The target was an archaeal LpdD-like chaperone-like domain-containing protein.

Target sequence: MWFEGKGRTAVWCSLVKLGDGLVFCIGGGDETHIGAVSVAVPYKQKDNEWSVSTSTITLPYHRDDVLTRIMTEKVAKATGKVVVAVGGVHLEGAARNEIDEVVRNMEKLAERVAAELRTSVATDTVK

Starting nanobody, numbered sequentially along the chain: EVQLVESGGGVVQPGGSLRLSCVASRISHEIKLAAWYRQTPGNQRDWLATISSDGDTGYADSVKGRFTVSRDNAKNTVYLQMNSLRPEDTALYYCRDMESDYWGQGTLVTVSS

All structures and binding effects here were computed, not measured, and may be mistaken.

## Step 1: Leu33Pro, Glu99Phe and Asp101His

The Leu33Pro, Glu99Phe and Asp101His variant was predicted to bind far worse than the starting design, which remained the parent sequence. The binder's Leu33 (CDR1) had packed against target Met1, Phe3 and Trp12. In CDR3, Glu99 had rested on target Met1 and Trp12, and Asp101 had hydrogen-bonded to the backbone of target Thr32. The variant could not be placed reliably, and no single mutation could be blamed.

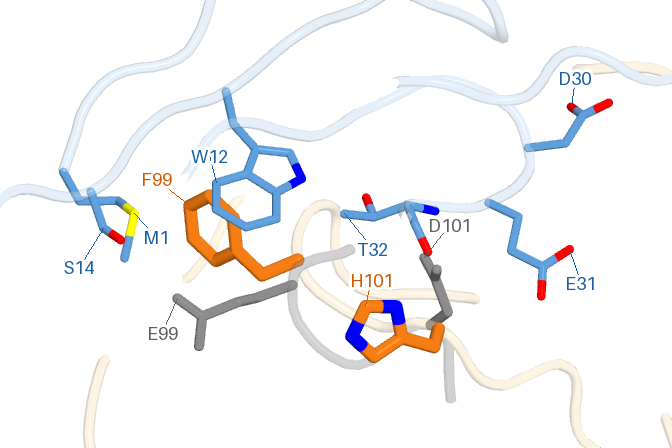
Glu99Phe and Asp101His near target Met1, Trp12 and Thr32, with old side chains gray, new ones orange and target residues blue. Dashes in these pictures mark polar contacts in a single prediction; the description keeps to bonds found in a majority of the models.

## Step 2: Asp101Glu

With Asp101Glu, predicted affinity was much lower than the parent's. Glutamate kept the charge that had faced the backbone of target Thr32 but extended it by a methylene group. No dependable binding geometry emerged, which suggested that side-chain length mattered here.

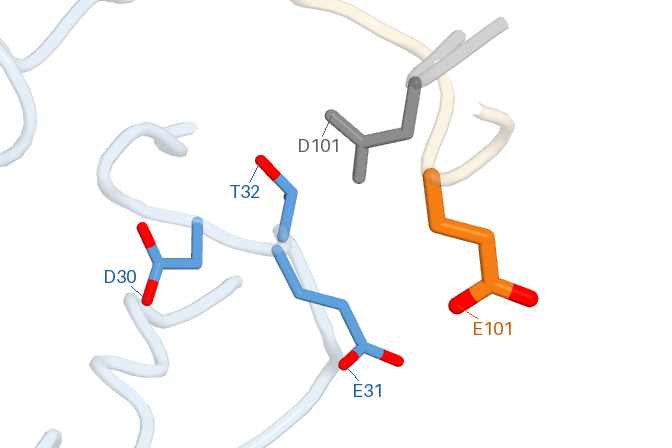
Asp101Glu beside target Asp30, Glu31 and Thr32.

## Step 3: Leu33Glu

Leu33Glu left the binder's modelled hold on the target far looser. Leucine had lain against the nonpolar side chains of target Met1, Phe3 and Trp12, whereas the variant's position was uncertain. Burying a carboxylate on such a patch strips away its water without supplying a charged partner, a likely reason for the loss.

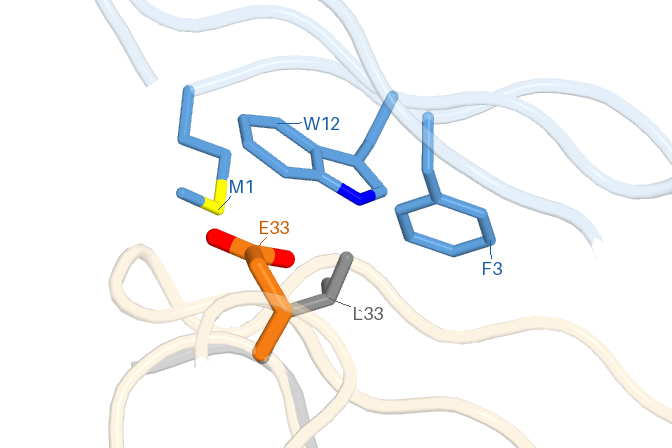
Leu33Glu, overlaid on the parent's pose, with target Met1, Phe3 and Trp12.

## Step 4: Gly58Leu, Arg96Leu and Glu99Leu

Against Gly58Leu, Arg96Leu and Glu99Leu together, the parent was predicted to be much the better binder. Its Gly58 (CDR2) only grazed target Phe3, Arg96 (CDR3) hydrogen-bonded to the backbone of target Gly29 and Asp30, and Glu99 lay on target Met1 and Trp12. A leucine side chain could not have supplied arginine's hydrogen bonds, but the variant had no trustworthy pose and the separate effects stayed unknown.

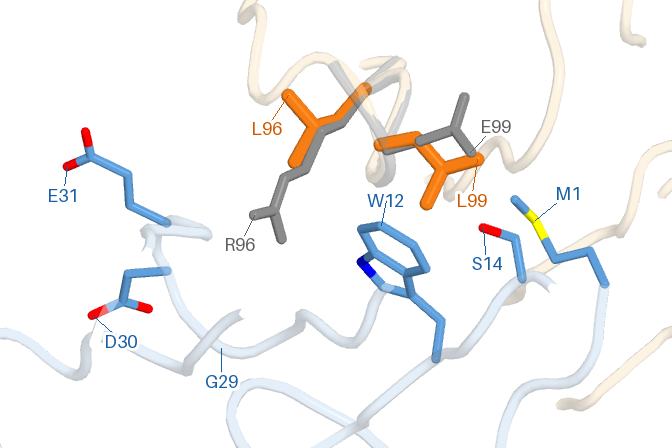
Arg96Leu and Glu99Leu, overlaid on the parent's pose, near target Met1, Trp12, Gly29 and Asp30.

## Step 5: Thr50Asn

The Thr50Asn variant was computed to bind worse. Thr50, in CDR2, had packed against target Phe3, and the new contacts could not be established. Threonine offers a methyl group to an aromatic ring, and the more polar asparagine may have been a poorer partner.

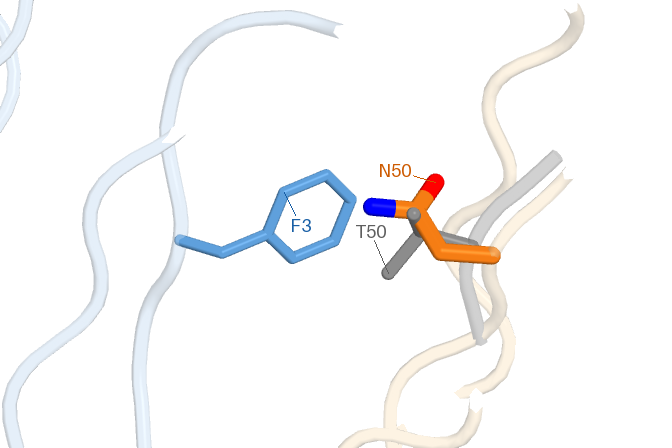
Thr50Asn next to target Phe3.

## Step 6: Leu33Met, Asp54Tyr and Glu99Val

Predicted affinity fell with Leu33Met, Asp54Tyr and Glu99Val combined. Leu33 and Glu99 had shared target Met1 and Trp12, while Asp54 (CDR2) had only brushed Met1. All the replacements were more hydrophobic, yet no clear binding mode resulted. Extra nonpolar surface was apparently not enough, although the responsible mutation could not be identified.

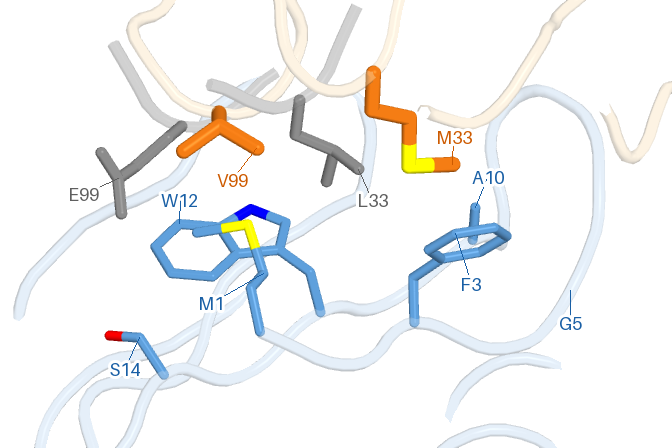
Leu33Met and Glu99Val around target Met1, Phe3 and Trp12.

## Step 7: Asp101Lys

Asp101Lys greatly loosened the predicted grip on the target. A positive charge might have seemed suitable near target Asp30 and Glu31, but lysine could not accept a hydrogen bond as aspartate could at the Thr32 backbone, and the variant found no reliable placement. Since glutamate had also fared badly, long side chains of either charge seemed unwelcome.

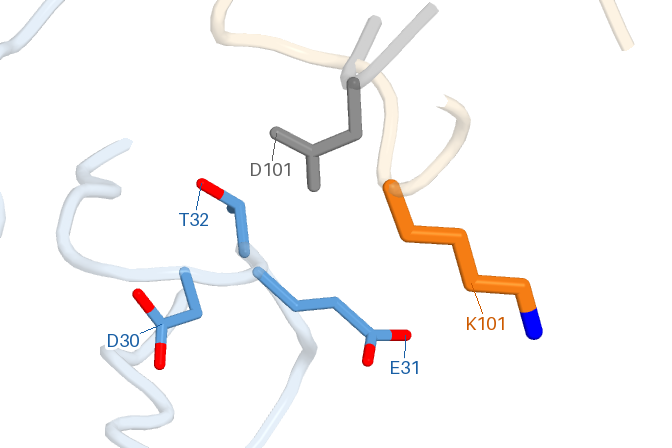
Asp101Lys beside target Asp30, Glu31 and Thr32.

## Step 8: Arg96Pro

The parent was expected to outperform Arg96Pro by a wide margin. Proline had no donor to replace arginine's hydrogen bonds to the backbone of target Gly29 and Asp30, and its ring could also have distorted the base of CDR3. The variant's pose was too uncertain to distinguish these explanations.

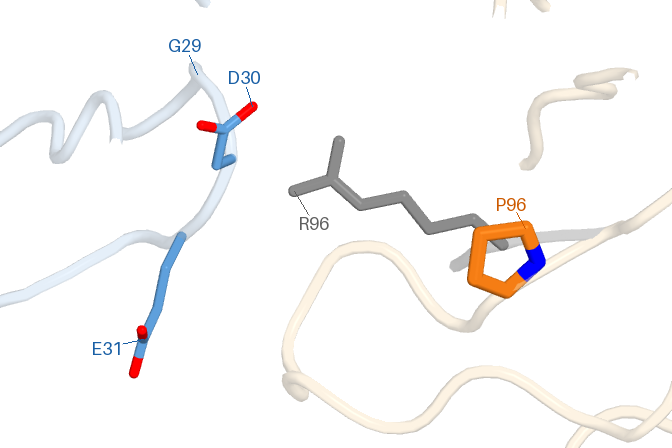
Arg96Pro, overlaid on the parent's pose, with target Gly29, Asp30 and Glu31.

## Step 9: Arg96Lys

The Arg96Lys variant bound worse in the prediction. Lysine preserved the positive charge, perhaps explaining why it cost less than proline, but its contacts remained unresolved. Arginine's longer reach and broad guanidinium group probably suited the backbone of target Gly29 and Asp30 better than an amino group did.

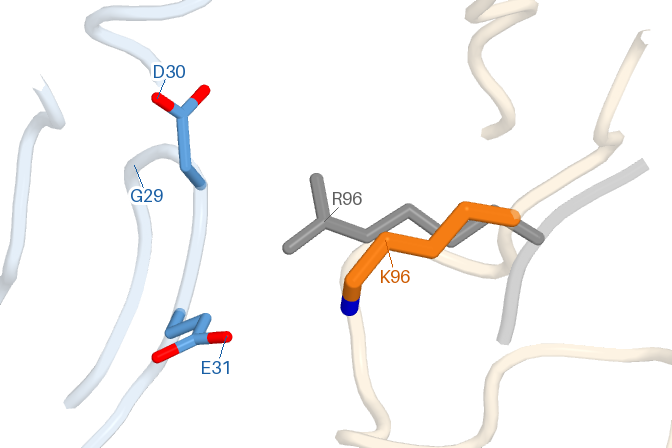
Arg96Lys facing target Gly29, Asp30 and Glu31.

## Step 10: Leu33Gly, Glu99Arg and Asp101Tyr

For Leu33Gly, Glu99Arg and Asp101Tyr together, computed affinity was far below the parent's. The mutations removed the leucine from target Met1, Phe3 and Trp12, reversed a charge beside that patch, and put a bulky ring where aspartate had met target Thr32. Any of these could have contributed, and no credible complex was obtained.

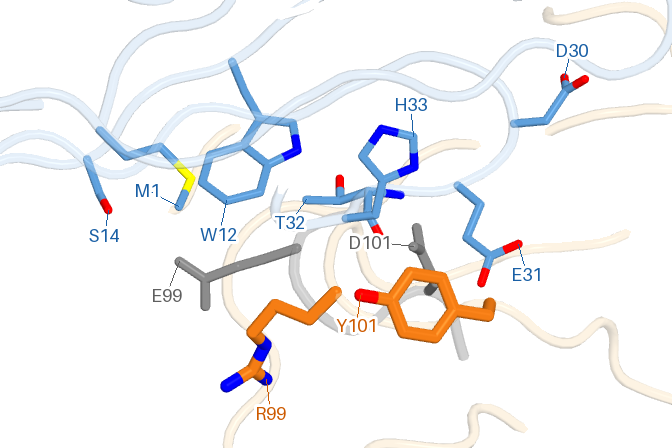
Glu99Arg and Asp101Tyr, overlaid on the parent's pose, near target Met1, Trp12 and Thr32.

## Step 11: Arg96Asp

Arg96Asp left the predicted hold much weaker. A long hydrogen-bond donor to the backbone of target Gly29 and Asp30 became a short, negative acceptor. The new geometry was uncertain, but lost bonds and repulsion from target Asp30 and Glu31 were plausible causes.

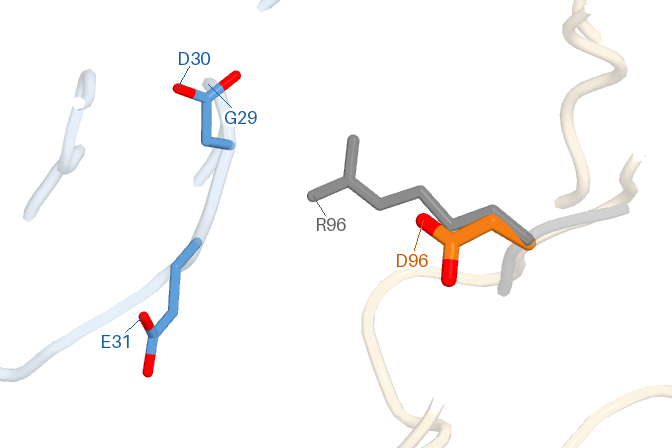
Arg96Asp, overlaid on the parent's pose, facing target Gly29, Asp30 and Glu31.

## Step 12: Gly58Trp

Compared with Gly58Trp, the parent remained the better predicted binder. Glycine had made only glancing contact with target Phe3, so an aromatic ring might have added packing. Instead, the variant lacked a well-defined pose, possibly because the rigid indole was too bulky for the space.

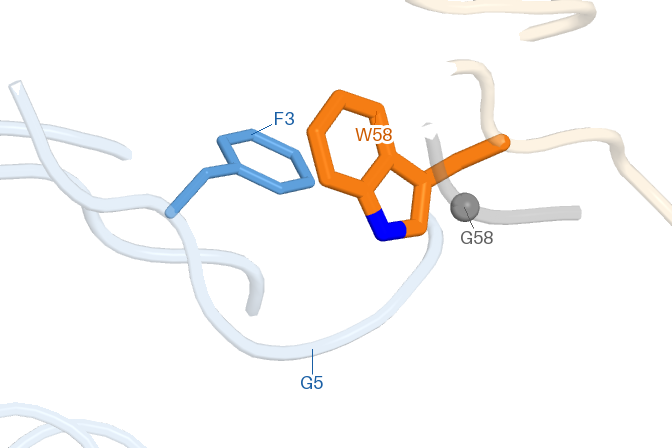
Gly58Trp near target Phe3 and Gly5.

## Step 13: Arg96Tyr

The Arg96Tyr variant was modelled as binding far worse. Tyrosine can donate a hydrogen bond, but it lacks arginine's charge and flexibility, which probably helped at target Gly29 and Asp30. In this parent sequence, no replacement contacts could be assigned with confidence.

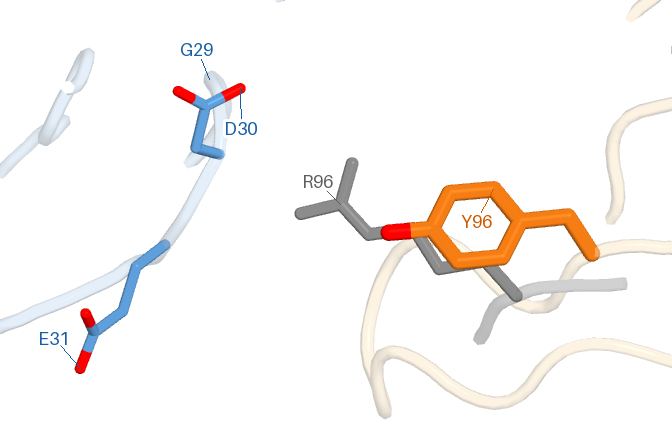
Arg96Tyr with target Gly29, Asp30 and Glu31.

## Step 14: Met98Tyr

Predicted affinity dropped sharply with Met98Tyr. Met98, in CDR3, had made a backbone hydrogen bond with target Trp12, and the variant could not be positioned dependably. Tyrosine has the same backbone groups, so that contact alone did not explain the result; the ring may have disturbed the loop's fit.

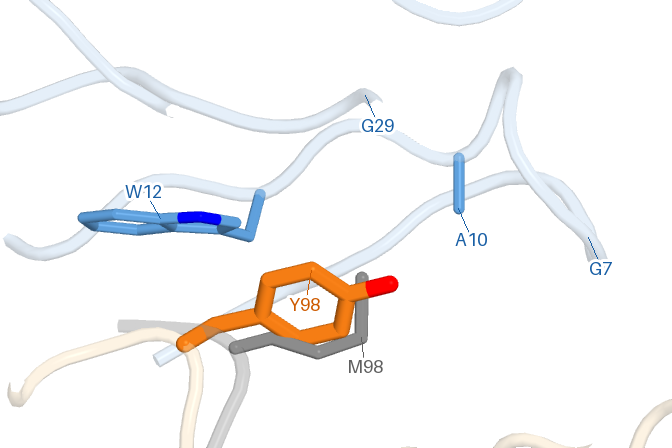
Met98Tyr near target Gly7, Ala10, Trp12 and Gly29.

## Step 15: Glu99Gln

Glu99Gln tightened the predicted hold on the target, and the variant became the parent sequence. Glutamine packed against target Met1 and Trp12 just as glutamate had, so the contacts alone did not account for the gain. A reasonable inference was that a neutral amide of similar shape was easier to bury against these nonpolar residues than a carboxylate.

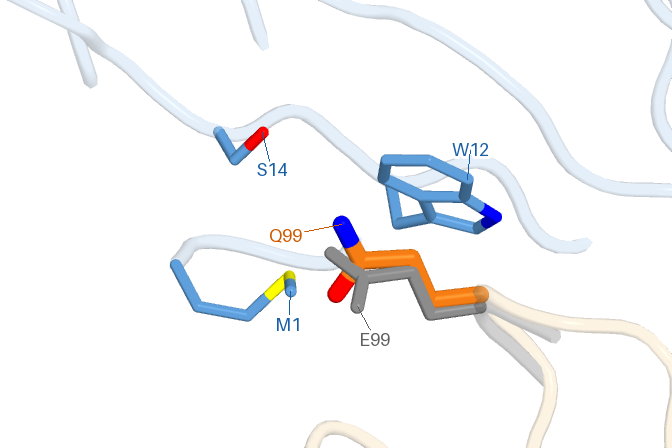
Glu99Gln against target Met1, Trp12 and Ser14.

## Step 16: Ser52Ala, Asp54Ser and Asp101Gly

With Ser52Ala, Asp54Ser and Asp101Gly, the parent was outperformed in predicted binding, and all three were carried forward. Ala52 (CDR2) kept serine's packing on target Phe3 without the hydroxyl. Ser54 lost aspartate's marginal contact with target Met1. Gly101 gave up both the packing on target Glu31 and the hydrogen bond to Thr32 that Asp101 had made in this parent.

Meanwhile, the binder's Arg96 gained a salt bridge with target Glu31 and lost its bond to the Gly29 backbone. Removing acidic side chains may have eased the approach to the target's acidic loop, but no mutation could be credited individually. The Thr32 bond was evidently dispensable in this combination.

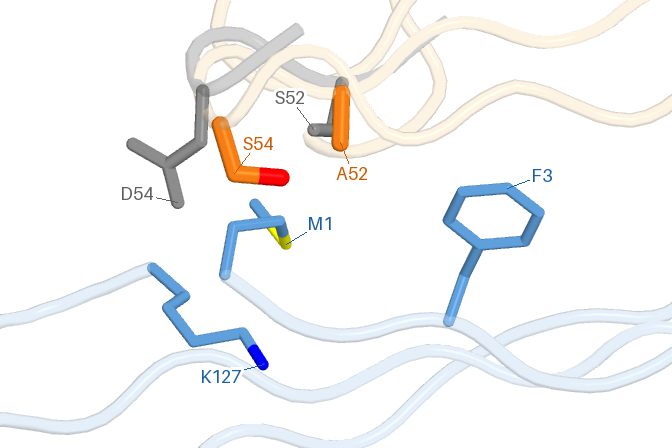
Ser52Ala and Asp54Ser near target Met1, Phe3 and Lys127.

## Step 17: Gly58Glu

The Gly58Glu variant was predicted to bind better and became the new parent. Where glycine had scarcely reached target Phe3, glutamate packed against both Phe3 and Lys6 and formed a salt bridge with Lys6. Unlike the tryptophan tried earlier, it offered a slim, flexible stem for the ring and a complementary charge for the lysine, which probably explained the gain.

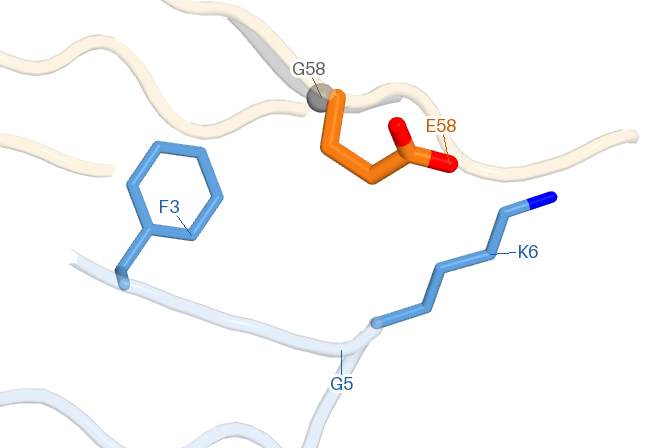
Gly58Glu beside target Phe3, Gly5 and Lys6.

## Step 18: Asp56Trp

Asp56Trp gave lower computed affinity than the parent and was not kept. Asp56, in CDR2, had only skimmed target Phe3 and Arg112, whereas tryptophan packed against both. The added contact therefore did not explain the outcome. Losing a negative charge near Arg112, or accommodating the large ring, may have cost more than the packing returned.

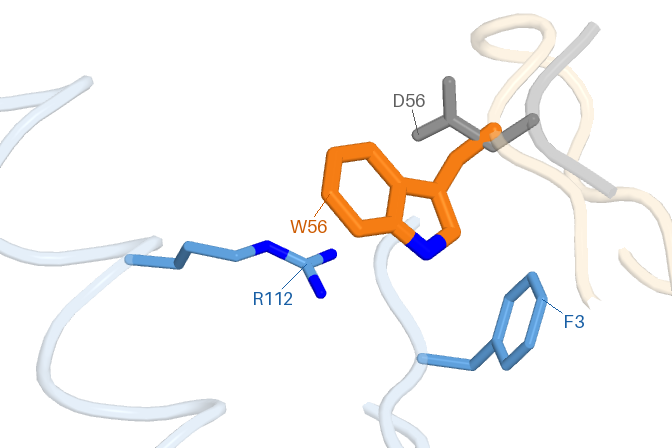
Asp56Trp with target Phe3 and Arg112.

## Step 19: Arg96Tyr

Arg96Tyr, made this time in the current parent, loosened the predicted hold and was discarded. Here Arg96 hydrogen-bonded to the backbone of target Asp30, with the Glu31 salt bridge no longer evident. Tyrosine kept the Asp30 bond, and the binder's Met98 regained a backbone bond with target Trp12. These contacts did not explain the decline, but the loss of positive charge beside an acidic loop might have.

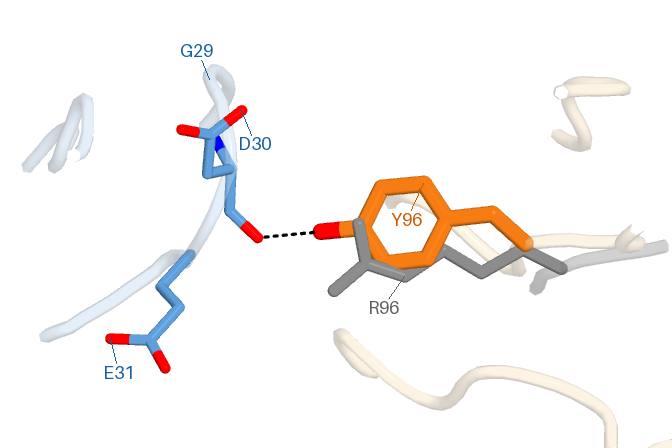
Arg96Tyr facing target Gly29, Asp30 and Glu31.

## What the predictions favored

The best design came from step 17 and carried Ser52Ala, Asp54Ser, Gly58Glu, Glu99Gln and Asp101Gly. It was predicted to bind far better than the starting nanobody, although its modelled interface was only moderately certain.

Final sequence: EVQLVESGGGVVQPGGSLRLSCVASRISHEIKLAAWYRQTPGNQRDWLATIASSGDTEYADSVKGRFTVSRDNAKNTVYLQMNSLRPEDTALYYCRDMQSGYWGQGTLVTVSS

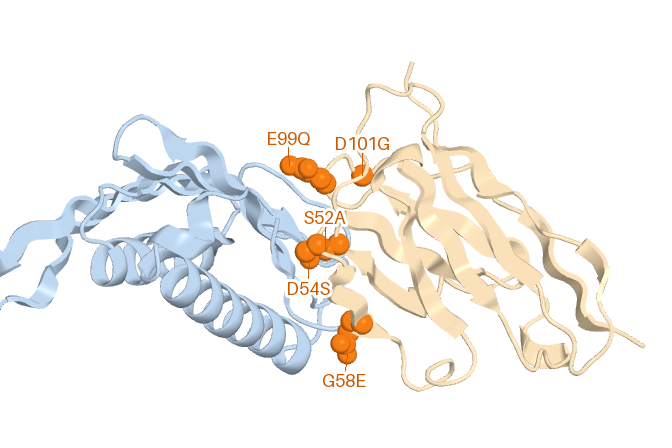
The whole final complex, with the target pale blue, the binder pale orange and side chains that differ from the start as orange spheres.

The predictions favored compact or uncharged partners for the target's nonpolar patch of Met1, Phe3 and Trp12. The binder's Leu33 spanned the patch, Thr50 and Ala52 met Phe3, and Lys32 packed on Met1 at the edge. Neutral Gln99 lay against Met1 and Trp12 and, in the final model, also hydrogen-bonded to target Ser14.

Around that patch, they favored complementary charges. Target Lys6 formed salt bridges with the binder's Glu58 and framework Asp61, while framework Trp47 packed on Lys6 and Gly7. The binder's Lys64 remained a like charge close to Lys6 and was never varied. At the acidic loop bearing target Asp30 and Glu31, arginine at binder position 96 did better than every replacement tried. Glycine at 101 and serine at 54 were compatible with better predicted binding, though, like Ala52, they were tested only as a group.

The changes to avoid, by these predictions, were an acid at binder position 33, asparagine at 50, long charged side chains at 101, and large aromatic rings at 56, 58, 96 or 98. Matching the size and charge of each side chain to its surroundings was favored over simply adding contact.